The surface covered by the binder ran from a helix carrying both charged and nonpolar side chains, across a largely hydrophobic strand, and out to the neighbouring loops. It belonged to a DUF1330 domain-containing protein from Schistocephalus solidus, and the binder was a nanobody. All structures and binding outcomes here were computed predictions, with nothing measured.

Target sequence: MHFDSVKSAEQWCQCAPGFKQHDWLDDVDIFVLPINLPINDNAIVEIHLLNLRDSQLFESEFLKPYGKAIEEAGGVPFVIASSHVIRIRGIYNCNFFILTQWPSFEVAKNWHLSGSKFHF

Starting nanobody, numbered sequentially along the chain: DVQLVESGGGLVQAGGSLRLSCAASGFTVEDNTMYWGRQAPGKGREWVSGIFRGNGNTAYASSVKGRFTISRDNAKNTLYLQMNNLKPEDTALYYCVKLTLYYDSDDYVIIPYIYWGQGTQVTVSS

At the start, the binder's CDR3 lay along target residues Val76 to Ile80, with a backbone hydrogen bond between binder Ile110 and target Val79. CDR1 and CDR2 met the region around the end of the helix, where binder Arg53 formed a salt bridge with target Glu71. The framework also took part, its Arg45 and Lys65 pairing with target Asp41 and Glu106. This design was the first incumbent, the best so far, on which each change was made and judged.

Trial 1 made Ile110→Leu in CDR3 and came out level with the incumbent. Leucine kept the contacts with target Leu63, Pro77 and Val79, along with the backbone hydrogen bond. The patch appeared to accept either aliphatic shape, and small contact gains elsewhere brought no advantage, so isoleucine stayed.

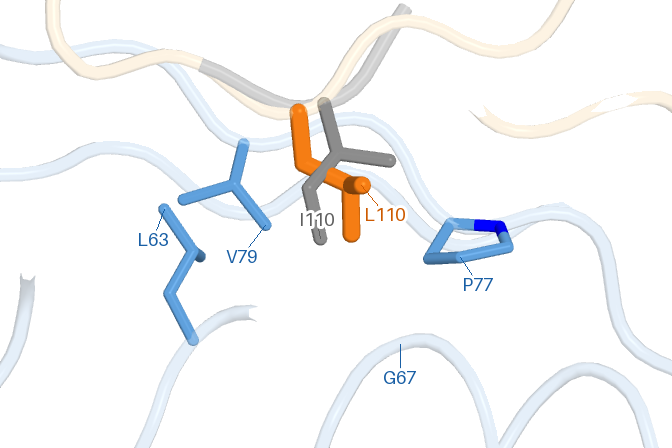
Ile110→Leu, with the old side chain in gray, the new one in orange and target Leu63, Gly67, Pro77 and Val79 in blue. In every panel, a dashed line is a polar contact in that particular model; the description keeps to bonds found in a majority of the models.

In trial 2, Tyr103→Trp in CDR3 left the prediction essentially unchanged. Tyrosine had rested against target Lys64, whereas tryptophan leaned on Leu63. The larger ring seemed merely to trade one helix contact for another, and it was not kept.

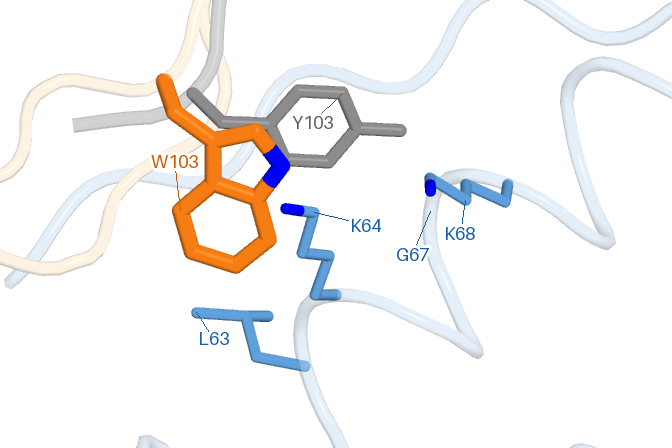
Tyr103→Trp beside target Leu63, Lys64, Gly67 and Lys68.

Thr33→Lys in CDR1, trial 3, was predicted to destabilize the complex severely. Threonine had only grazed target Glu71, and the variant could not be placed reliably on the target. Although lysine might have paired with that glutamate, its long side chain may have lacked room at the helix end.

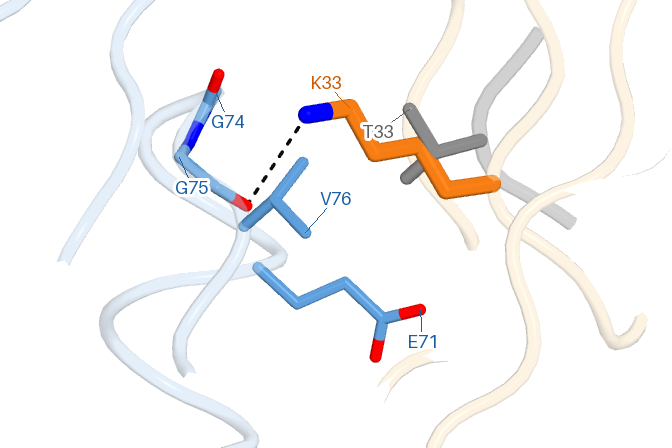
Thr33→Lys near target Glu71, Gly74, Gly75 and Val76.

Trial 4, Pro112→Tyr in CDR3, came out far behind in the prediction. Proline had sat against target Val76, Pro77 and Phe78, while tyrosine yielded no trustworthy arrangement. A compact ring that also restricts the backbone probably suited this stretch of strand better than a bulky aromatic one.

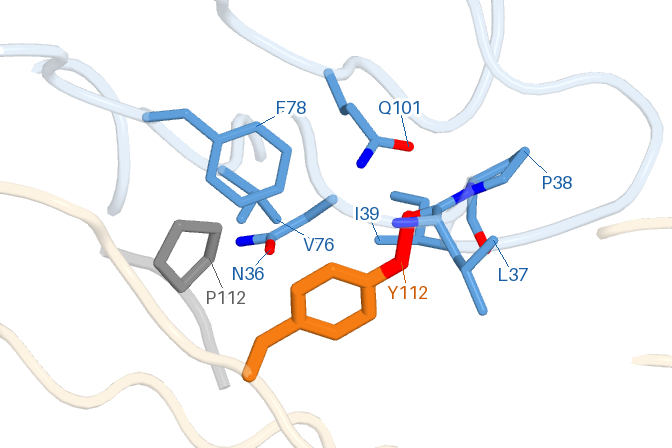
Pro112→Tyr among target Asn36, Ile39, Val76 and Phe78.

With Tyr108→Asp in CDR3, trial 5 finished about even with the incumbent. Aspartate still touched target Glu59, as tyrosine had, but now put like charges close together. The lack of a clear penalty suggested a forgiving, perhaps solvent-exposed, position.

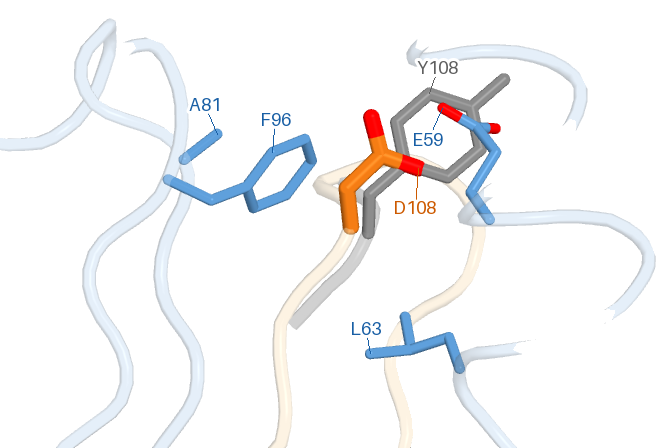
Tyr108→Asp with target Glu59, Leu63, Ala81 and Phe96.

Trial 6 put the opposite charge there, Tyr108→Arg, and the predicted stability held steady. Arginine formed a salt bridge with target Glu59, touched Ala81 and Phe96, and hydrogen-bonded to Ser83, while its backbone paired with that of Ala81. The richer contacts did not explain the flat result, though the cost of desolvating and ordering arginine may have offset them. Tyrosine remained.

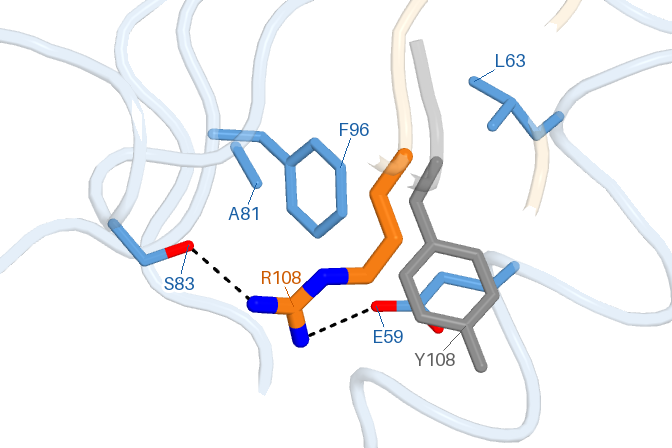
Tyr108→Arg with target Glu59, Ala81, Ser83 and Phe96.

Trial 7 combined Tyr103→Arg/Tyr108→Phe in CDR3 and was predicted to destabilize the complex greatly. The tyrosines had contacted target Lys64 and Glu59, respectively, and the variant's placement was too uncertain to read. Arginine may have been repelled by the lysines of the target helix, or the hydroxyl at binder position 108 may have mattered, but neither change was tested alone.

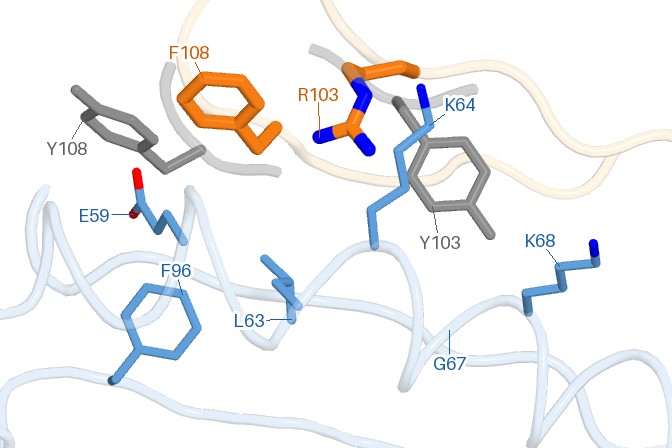
Tyr103→Arg/Tyr108→Phe with target Glu59, Leu63, Lys64, Lys68 and Phe96.

Leu101→Tyr in CDR3 made no appreciable difference to the prediction in trial 8. Tyrosine preserved leucine's contacts with target Glu71 and Pro77, reached Gly67, and hydrogen-bonded to the backbone of Lys68. There was apparently room for a ring along the helix but little to gain from filling it, and leucine was retained.

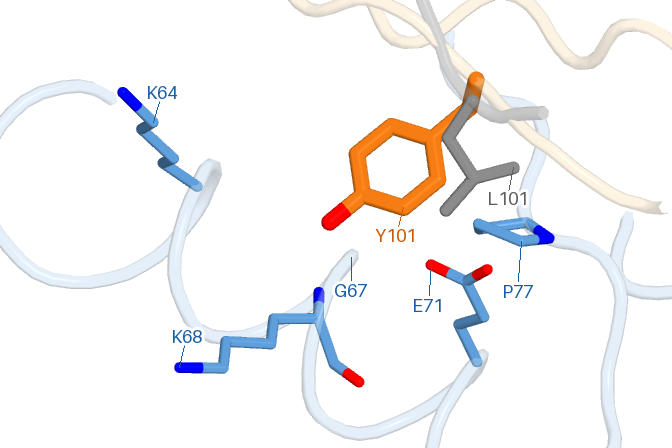
Leu101→Tyr alongside target Gly67, Lys68, Glu71 and Pro77.

In trial 9, Leu99→Lys near the start of CDR3 fell far behind in the prediction. Leucine had lain against target Glu71 and Val76, and no dependable complex emerged with lysine. Burying a charge beside the valine plausibly cost more than the nearby glutamate could repay.

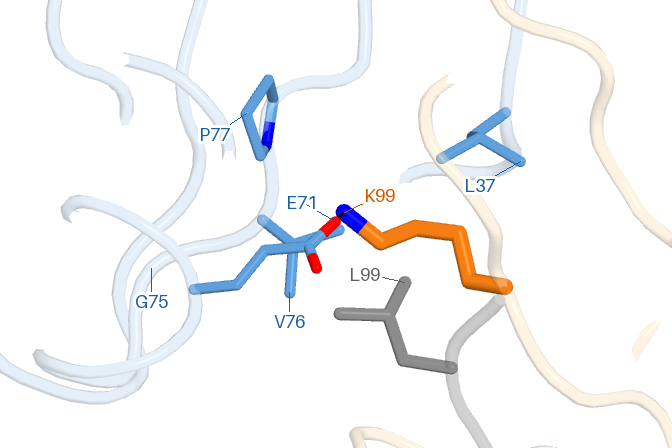
Leu99→Lys near target Leu37, Glu71, Val76 and Pro77.

Trial 10, Tyr113→Gln in CDR3, was predicted to be neutral. Tyrosine had only brushed target Asn36, and glutamine found no lasting partner. This side chain seemed to contribute little to the interface, and the incumbent stood.

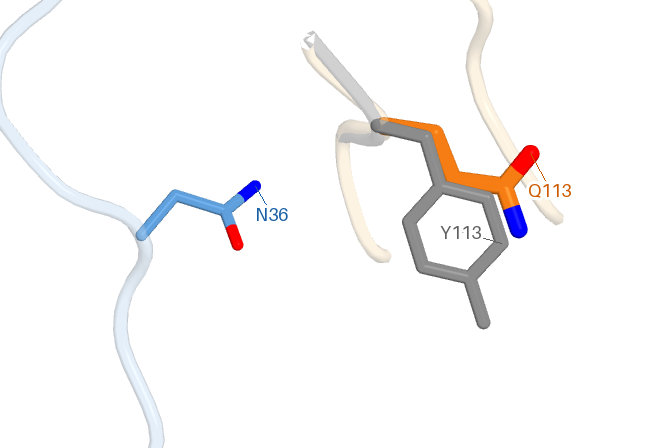
Tyr113→Gln near target Asn36.

Trial 11 introduced Tyr35→Val in CDR1, which was predicted to destabilize the complex sharply. Tyrosine had touched target Ile39 and Val76 and hydrogen-bonded to the backbone of Gly74. The variant settled into no credible binding position, possibly because valine was too short to span the same gap and had no hydroxyl to offer.

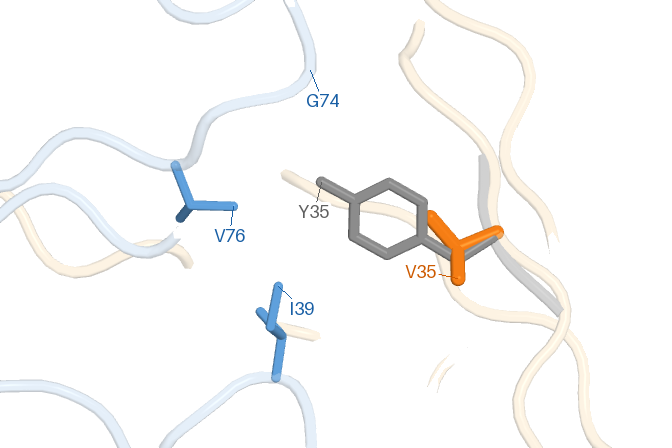
Tyr35→Val, with the variant laid onto the earlier design's pose, near target Ile39, Gly74 and Val76.

In trial 12, Val109→Asn in CDR3 came out ahead in the prediction. Asparagine kept valine's contact with target Ile80 and added a hydrogen bond to the backbone of Ala81. Nearby, binder Tyr108 gained contacts with target Ser55 and Gln56, and binder Ile111 with target Phe78. An amide can satisfy exposed backbone groups on a strand, as valine's side chain cannot, which may explain the gain. This variant became the incumbent.

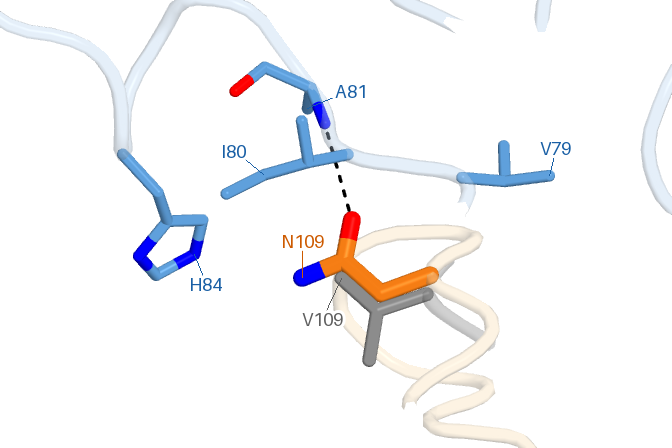
Val109→Asn with target Val79, Ile80, Ala81 and His84.

Trial 13 made Thr33→Ile in CDR1 of the new incumbent and landed far behind in the prediction. Threonine's light touch on target Glu71 gave way to a complex too uncertain to interpret. Since lysine had also fared badly, the site seemed to need a small residue, perhaps specifically one with a hydroxyl.

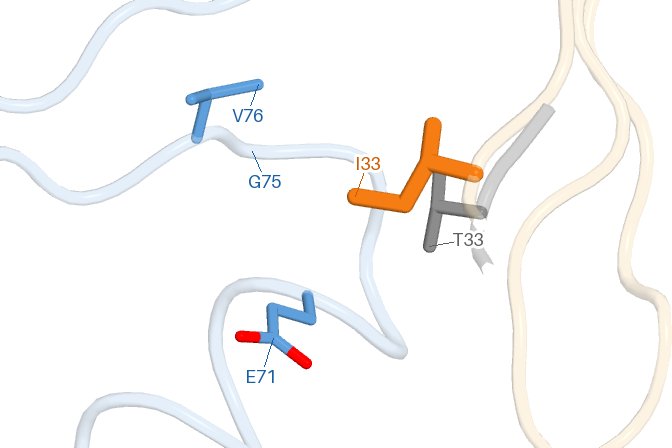
Thr33→Ile near target Glu71, Gly75 and Val76.

Phe52→Tyr in CDR2, trial 14, roughly tied with the incumbent. There, phenylalanine had covered target Glu72, Ala73 and Gly74, whereas tyrosine shifted to Glu71 and Glu72. Binder Thr33 gained a hydrogen bond to target Glu71, but binder Tyr35 lost its bond to target Gly74 and binder Trp47 left target Ser104. Gains and losses appeared to cancel, and phenylalanine stayed.

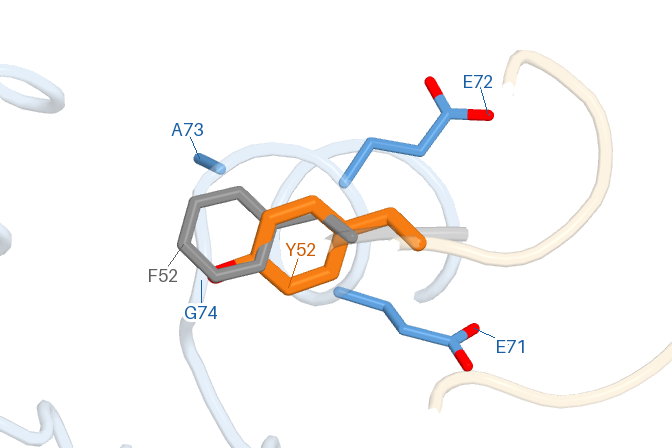
Phe52→Tyr beside target Glu71, Glu72, Ala73 and Gly74.

Trial 15 joined changes in CDR2 and CDR3, Asn55→Lys/Asp107→Pro, and was predicted to stabilize the complex. Asparagine had scarcely reached target Glu72, and lysine held no persistent contact. Proline stayed against target His84 but gave up aspartate's hydrogen bond to it. Binder Ile110 regained target Pro77, while binder Tyr108 lost target Ser55, Gln56 and Phe96. These contacts did not account for the improvement. Proline may have stiffened the loop, or lysine may have complemented the acidic helix end from a distance. Their effects were not separated, and both were carried forward.

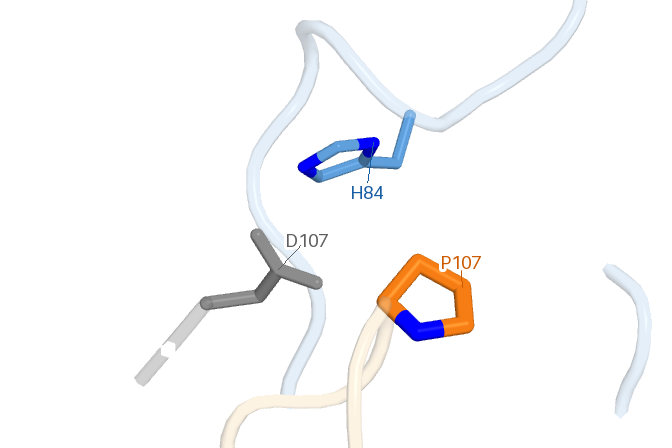
Asp107→Pro, with the old binder laid onto the new pose, beside target His84.

In trial 16, Ile114→Phe near the end of CDR3 moved ahead of the incumbent in the prediction. Isoleucine had touched target Ile39, and phenylalanine reached both Ile39 and Val76. Binder Asn109 also gained a hydrogen bond to target Glu59, while binder Pro112 lost contact with target Pro77. The larger ring probably filled the hydrophobic space between loop and strand more completely, and it was kept.

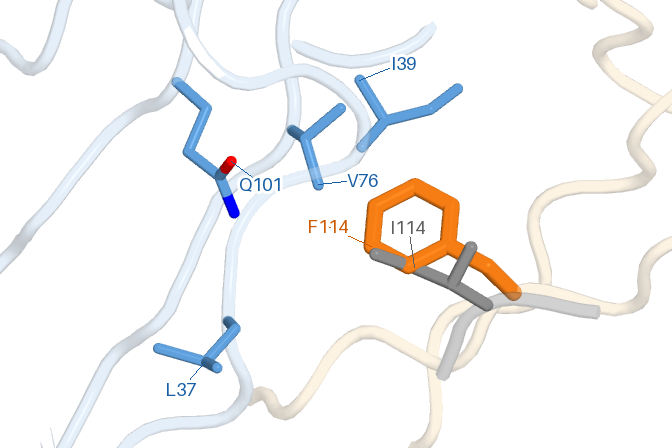
Ile114→Phe among target Leu37, Ile39, Val76 and Gln101.

The best design overall thus carried Asn55→Lys/Asp107→Pro/Val109→Asn/Ile114→Phe. It came out far ahead of the starting nanobody in the prediction, with a confidently modelled interface.

Final sequence: DVQLVESGGGLVQAGGSLRLSCAASGFTVEDNTMYWGRQAPGKGREWVSGIFRGKGNTAYASSVKGRFTISRDNAKNTLYLQMNNLKPEDTALYYCVKLTLYYDSDPYNIIPYFYWGQGTQVTVSS

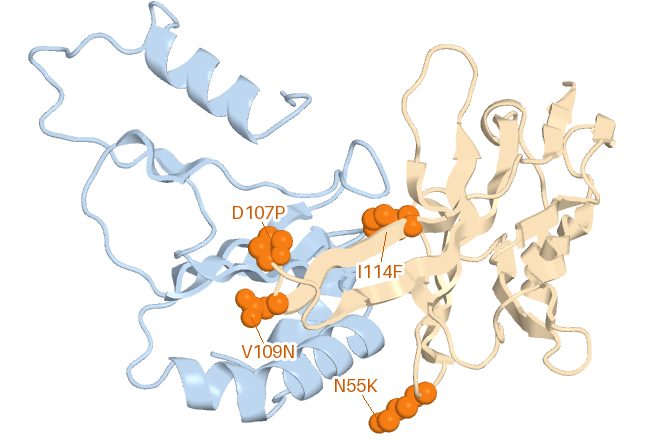
The whole final complex, with the target in pale blue, the binder in pale orange and the side chains that differ from the start as orange spheres.

Against this target, the predictions favored a CDR3 that followed the strand from target Val76 to Ala81, pairing with its backbone and covering its nonpolar side chains. On the binder, that meant leucine at 99, isoleucine or leucine at 110, proline at 112, and a phenylalanine at 114 spanning target Ile39 and Val76. Position 109 did better with a polar amide, which in the final model hydrogen-bonded to target Glu59 and the Ala81 backbone. In CDR1, the small Thr33 and the long aromatic Tyr35 were preferred, while Lys55 and Pro107 were supported only as a pair. The framework contacts with target Asp41 and Glu106 persisted but were never varied.

The predictions disfavored larger residues at binder position 33, lysine at 99, a bulky ring at 112, a short side chain at 35, and Arg103 combined with Phe108. The single changes tried at binder positions 52, 101, 103, 108 and 113 were tolerated without benefit. Extra contacts alone, even a new salt bridge, did not ensure better predicted binding. The clearest gains came with a hydrogen bond to the target's strand backbone and fuller coverage of the adjoining hydrophobic patch.